A nanobody against an aconitase X swivel domain protein

A tryptophan on a helix, next to a strand at the end of the chain, marked this site on an aconitase X swivel domain-containing protein from Actinomycetes. Every structure and binding effect described here was predicted by computer, and none was measured.

The target sequence was: MLVGGTAAAEVRATSEMLSLWGGVDPATGTVIDHRHPLCGQSITGTILVLPKGKGSSTGSYVLLDALVAGTAPAGIILREVDEIISLGAVVHEEFHGATIPVVVLDDEWFQMALTARRAEVRRDGTVVLHA

The starting nanobody was: QVQLVESGGGLVQAGGSLRLSCTASGRTSGLKVYAWFRQAPGKEREFLATVDVVGRILYYMDSVKGRFTISRDKGKNTVYLQMDSLKPEDTAVYYCTANEGLSSDDAYWGQGTQVTVSS

Modelled complex:
């Protein structure tokens, strides 16, 4: 578990990396990158499943803005460690006392998460996936 | 090389509960996942749920959503399936499996335990 927290929500999943800076509108929580498979879909309040973010460290500020605005995912499941996403969540916790869980699953379990319809992340690091 | 023994099956009334157990023995150190399957008479074998060896990642099929809970007791090398709100359509032979990964091709299988749910 990279960032601690609790969440249970519908899964929004992609096997494609997503740029938080330029690819997501933090005011609405909508994927705006027209080349991305999730384009036009909201990540707000979902358990977002993606292999890793892409792009610059500016993406930490975009995630933070979304968290403050209430448009961020409820939690994030990654295939790989992502310092940009993790920093955005940690900074929010430092200033606002709460944040969303960010967890990494190895490849086989990540593939299971891509197929789930709902997920729960518990504070002790437990991940529950529902097909 | 790995042997799995299921227990806890039996006859139960609709709406009732059962807890199935599966104990692994032999060379278990390479195991990474445990799972439960069932097979009703005349039907194909059905995957139900799986859990990692640590007991920290759980995956459930929609057919058992909210009624069945998979769990693990590392101290006894045992995996459980708690089955609540049982229905006659849950009548089947229940199988425990163990594997060195999520691939079913190399899974070890128990002999199965019969669960019968009466109306």
């Amino acid at each position: 578990m990279l960032v601690g927290g609790t969440a249970a929500a519908e899964v929004r999943a992609t096997s494609e990396m997503l740029s938080l800076w330029g690819g997501v509108d933090p005011a609405t929580g909508t994927v705006i990158d027209h080349r991305h498979p999730l384009c036009g879909q909201s990540i707000t309040g979902t358990i977002l499943v993606l292999p890793k973010g892409k792009g610059s460290s500016t993406g930490s500020y975009v995630l933070l803005d979304a968290l403050v605005a209430g448009t961020a995912p409820a939690g994030i499941i990654l295939r790989e460690v992502d310092e940009i996403i993790s920093l955005g969540a940690v900074v929010h916790e430092e200033f606002h006392g709460a944040t969303i869980p960010v967890v990494v699953l190895d490849d086989e379990w990540f593939q299971m998460a891509l197929t789930a319809r709902r997920a729960e992340v518990r504070r002790d690091g437990t991940v529950v996936l529902h097909a | 090389q790995v042997q799995l023994v299921e227990s806890g099956g039996g006859l139960v009334q609709a709406g009732g509960s059962l807890r199935l157990s599966c104990t692994a023995s032999g060379r278990t150190s390479g195991l990474k996942v445990y799972a439960w399957f069932r097979q009703a008479p005349g039907k194909e074998r059905e995957f139900l749920a799986t859990v990692d060896v640590v007991g920290r990642i759980l995956y459930y099929m929609d057919s058992v959503k909210g009624r069945f809970t998979i769990s693990r007791d590392k101290g006894k090398n045992t995996v459980y399936l708690q089955m609540d709100s049982l229905k006659p359509e849950d009548t089947a032979v229940y199988y425990c499996t163990a594997n060195e990964g999520l691939s079913s091709d190399d899974a070890y299988w128990g002999q199965g335990t019969q669960v019968t749910v009466s109306s």

Numbering ran sequentially along each chain. The tryptophan, target W109, was surrounded by binder V33 from CDR1, T50, D52 and I57 from CDR2, and L102 from CDR3. Binder R56, L58 and framework Y60 made backbone hydrogen bonds along target V127, L129 and A131, while binder Y59 lay against target M112, L129 and A131. Each variant was built on the best design so far, the parent.

Relative to the parent, Y59W made the predicted interaction much weaker. The variant could not be placed reliably on the target. Tryptophan's larger ring may have fitted poorly among target M112, L129 and A131.

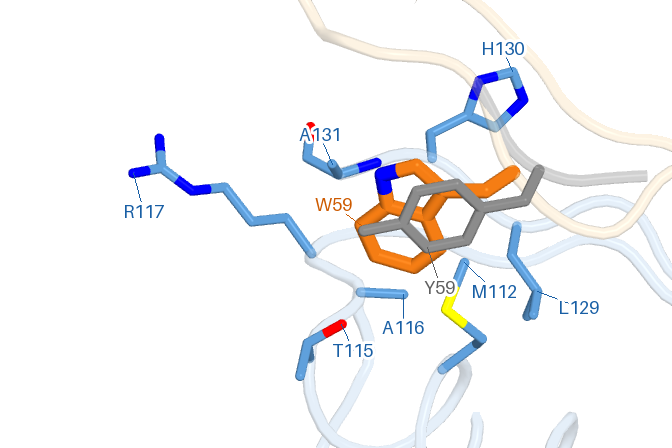
Y59W overlaid on the parent's pose near target M112, L129 and A131, with the old side chain gray, the new one orange and target residues blue. Here and below, any dashes link polar atoms that lie close in one sampled model; the description keeps to bonds found in a majority of the models.

The computed outcome of D52S, R56I and Y59D together was a large loss, with no dependable binding arrangement. Aspartate at 59 would bring a charge to a largely nonpolar patch, although the other changes could have contributed.

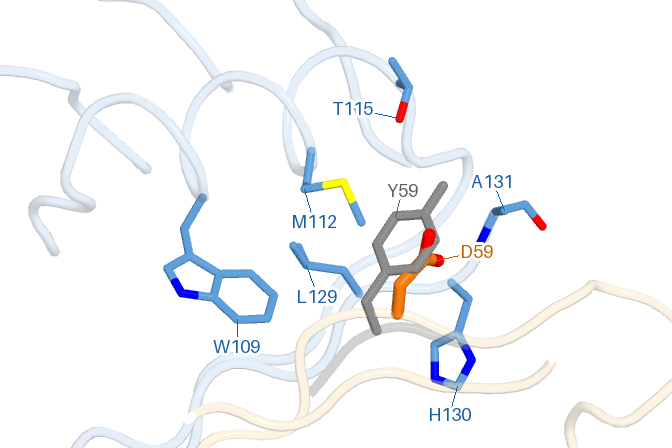
Y59D overlaid on the parent's pose near target M112 and L129.

The I57T, Y59T and L102R variant showed greatly reduced predicted binding, and its position was uncertain. The old side chains had covered target L105, W109 and M112, which polar or charged replacements probably suited less well.

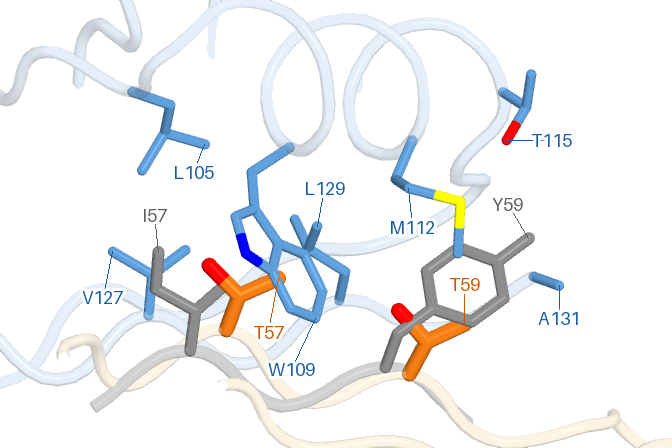
Y59T and I57T overlaid on the parent's pose near target L105, W109 and M112.

With R56P, I57V and L58E, the binder was expected to bind far less avidly. The backbone bonds survived, P56 reached target T126, and D52 gained a hydrogen bond to target W109. But position 58 lost its contact with target V128, position 57 with L105, and V33 with W109. Losing nonpolar contact plausibly outweighed the gains.

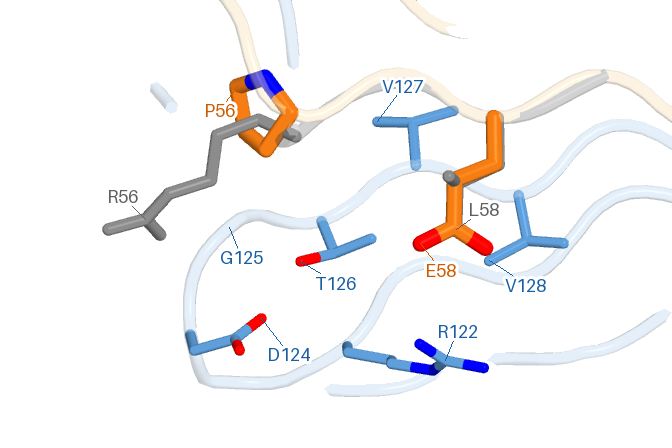
L58E and R56P near target T126, V127 and V128.

The D52S, R56P and I57V variant bound better in the prediction and became the parent. S52 still touched target W109, P56 added T126, and V57 traded L105 for V127 and L129. Binder Y59 now also hydrogen-bonded to target T115. The preceding variant shared P56 and V57, so the difference lay in keeping L58, introducing S52, or both.

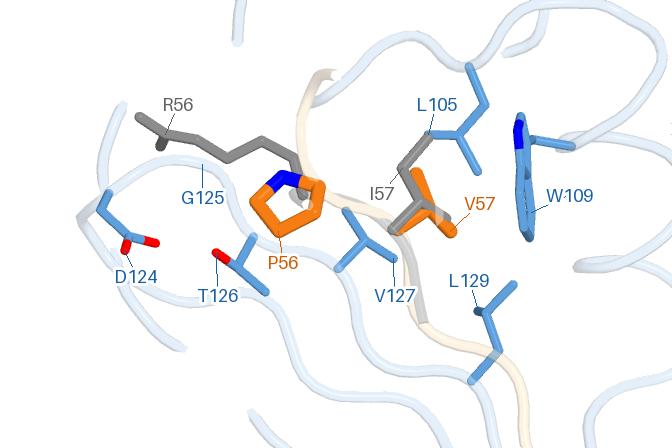
I57V and R56P near target W109, T126, V127 and L129.

Relative to this parent, L58D with Y59D made the modelled interaction much weaker, leaving no trustworthy placement. Adjacent negative charges replaced side chains that had rested on target V128, M112 and L129, and burying them would probably have been costly.

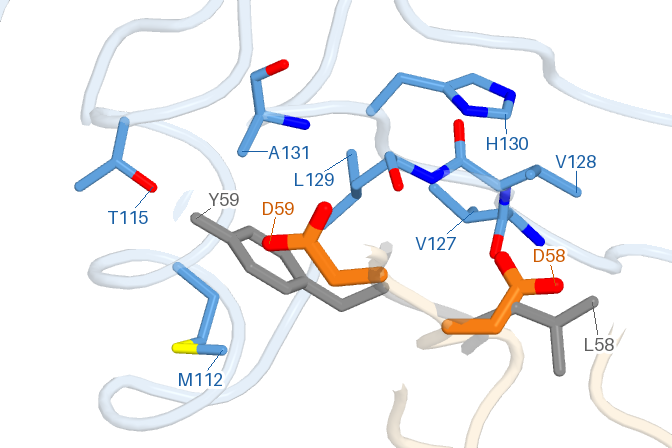
Y59D and L58D overlaid on the parent's pose near target M112, V128 and L129.

The predicted outcome of V33I, L58P and L102I was a large loss, without a reliable complex. Proline lacks the backbone NH that position 58 would need for pairing with the target strand. The isoleucines may also have disturbed the fit around target W109.

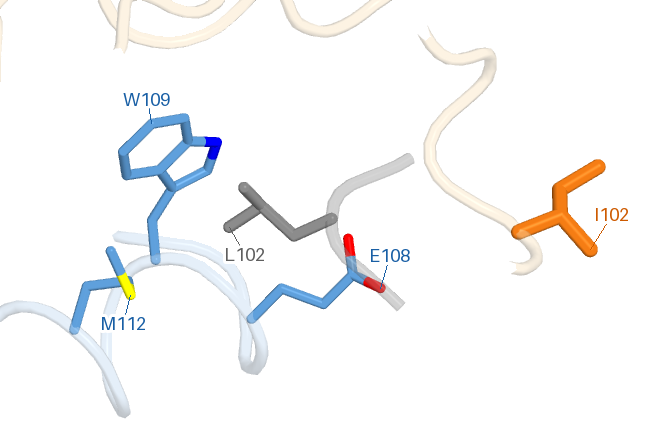
L102I overlaid on the parent's pose near target E108, W109 and M112.

The P56G and Y59Q variant showed sharply reduced computed binding and could not be positioned with confidence. Glycine removed the ring that had met target T126 and may have loosened the loop. Glutamine probably could not replace tyrosine's broad face against target M112 and L129.

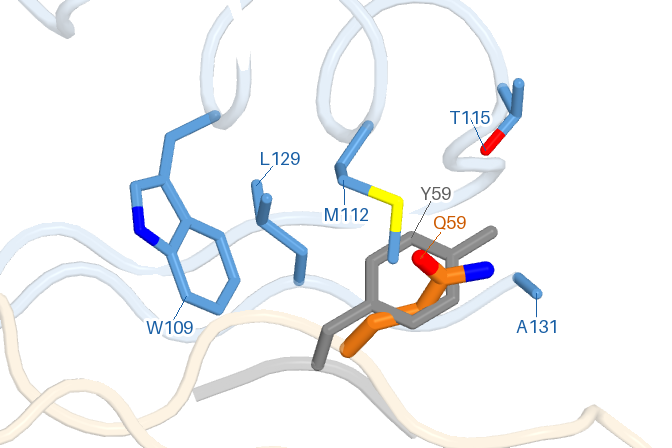
Y59Q overlaid on the parent's pose near target M112, T115 and L129.

With T50D and S52N, the binder was predicted to bind far less avidly, and its placement was unresolved. Both positions had touched target W109. The starting design had accommodated aspartate at 52, so a charge at 50 was the likelier problem, though neither change was tested alone.

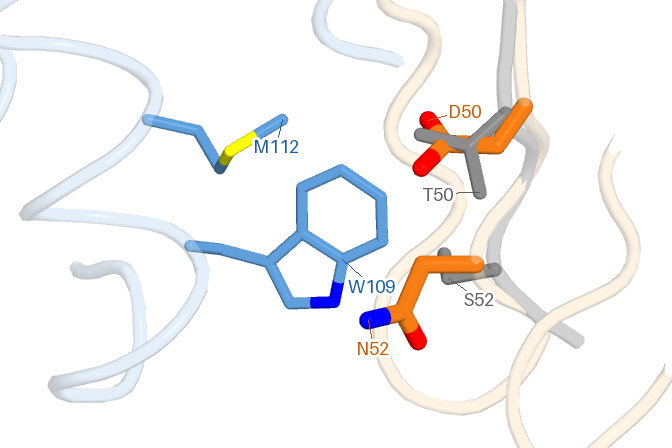
T50D and S52N overlaid on the parent's pose near target W109 and M112.

The P56H and Y59D variant bound much worse in the prediction, again with no dependable arrangement. Proline's contact with target T126 and tyrosine's with M112 and L129 were both at stake. The recurrence of Y59D in large losses suggested that aspartate suited this patch poorly.

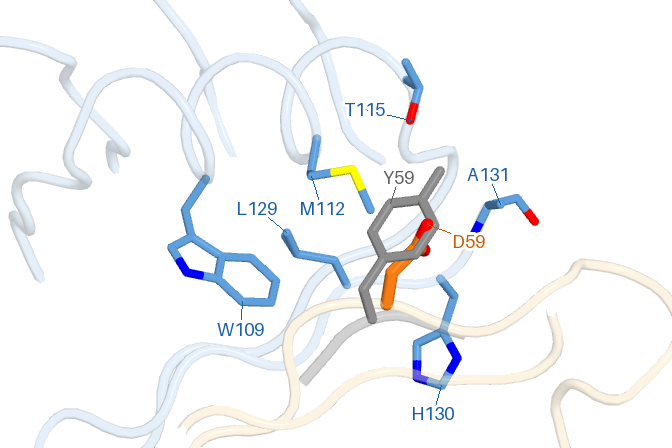
Y59D overlaid on the parent's pose near target M112, T115 and L129.

Relative to the parent, P56L, Y59W and G101N made the predicted interaction weaker. This time W59 was seated, keeping tyrosine's nonpolar partners and adding target A116, but the hydrogen bond to T115 was gone. Position 56 lost target T126, and V57 lost V127 and L129. Binder M61 gained target A131 and L102 gained M112, apparently too little to compensate, while N101 only grazed E108.

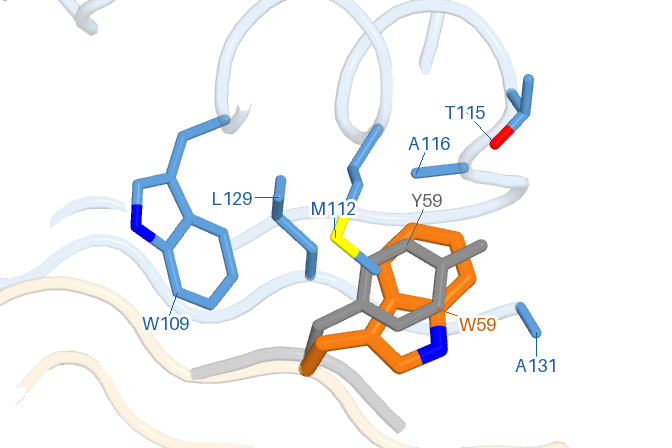
Y59W near target M112, T115, A116 and L129.

The computed outcome of G101N alone was an improvement, and it was carried forward. Glycine in CDR3 had hardly reached target E108, whereas asparagine rested against it, and neighboring L102 gained target M112. The added side chain may have steadied the loop against the helix. This also pointed to P56L, Y59W or both as the source of the preceding loss.

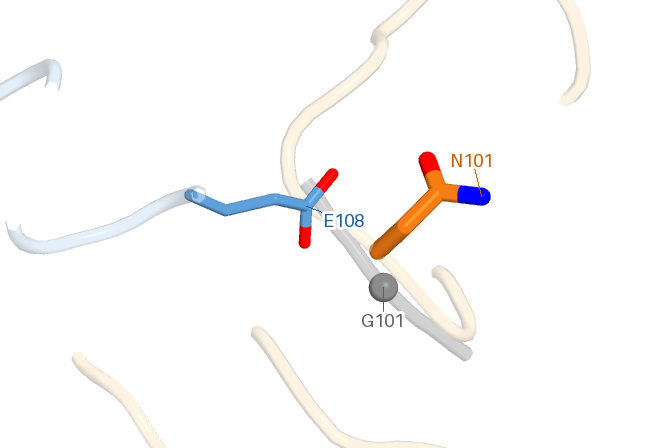
G101N beside target E108.

The V57I and L58F variant showed improved predicted binding and became the parent. The restored isoleucine regained target L105 and gave up L129, keeping W109 and V127. Phenylalanine preserved the backbone bonds and spanned target T126 as well as V128. Larger nonpolar side chains plausibly covered the site better, though their separate shares were unknown.

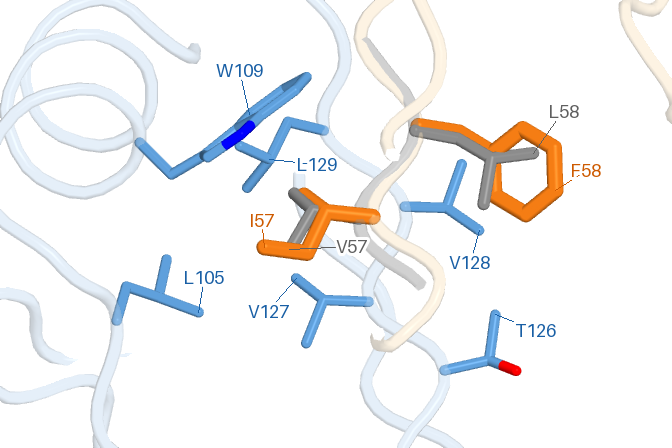
L58F and V57I near target L105, W109, T126 and V128.

With P56Y and F58V, the binder was expected to bind less avidly. Y56 kept proline's contacts, and V58 kept the backbone bonds and target V128 but fell short of T126. That shorter reach, or the loss of proline's rigidity, may have been responsible.

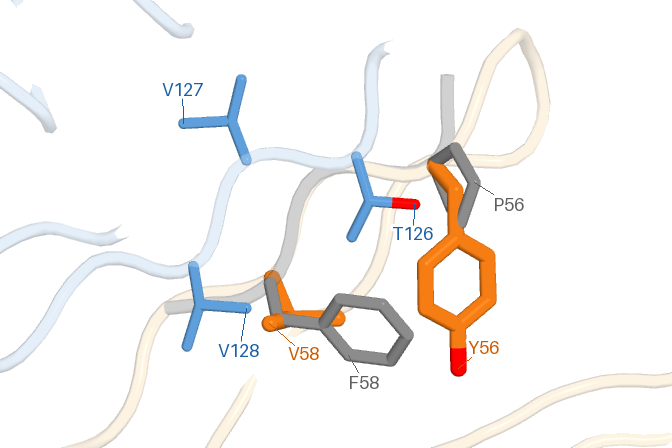
F58V and P56Y near target T126, V127 and V128.

The S52E, F58L and L102A variant bound much worse in the prediction and had no reliable placement. Glutamate put a longer, charged side chain beside target W109, and alanine removed most of the leucine that had covered E108, W109 and M112. These seemed likelier causes than leucine at 58, which earlier parents had carried.

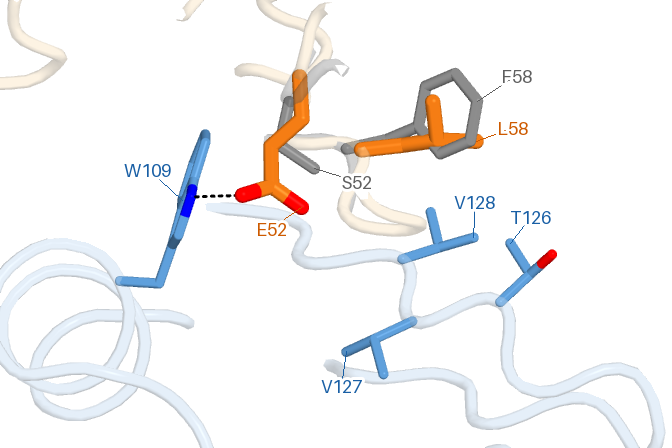
F58L and S52E overlaid on the parent's pose near target W109, T126 and V128.

The best design overall was therefore the V57I and L58F variant, which differed from the start by D52S, R56P, L58F and G101N. Its interface was modelled confidently, and its predicted binding was far better than the starting design's.

Its sequence was: QVQLVESGGGLVQAGGSLRLSCTASGRTSGLKVYAWFRQAPGKEREFLATVSVVGPIFYYMDSVKGRFTISRDKGKNTVYLQMDSLKPEDTAVYYCTANENLSSDDAYWGQGTQVTVSS

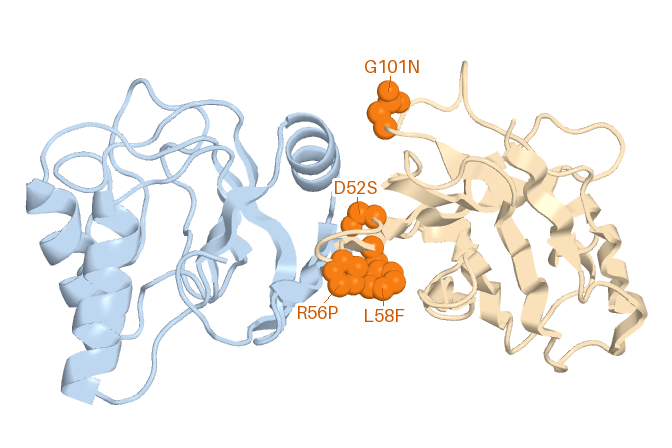
The final complex, with the target pale blue, the binder pale orange and side chains that differ from the start as orange spheres.

The predictions favored a binder that paired with the target strand through the backbone of positions 56, 58 and 60 and enclosed target W109 with uncharged side chains: V33, T50, a small S52, and nonpolar I57 and L102. They favored proline at 56 against target T126, phenylalanine at 58 across T126 and V128, and asparagine over glycine at 101, near E108. At 59 they favored tyrosine, with its ring on target M112 and L129 and a hydrogen bond to T115; every variant that replaced it fared worse. Although mostly tested in combination, the changes to avoid appeared to be new charges around W109, acidic residues at 58 or 59, proline at 58, and a shortened side chain at 102.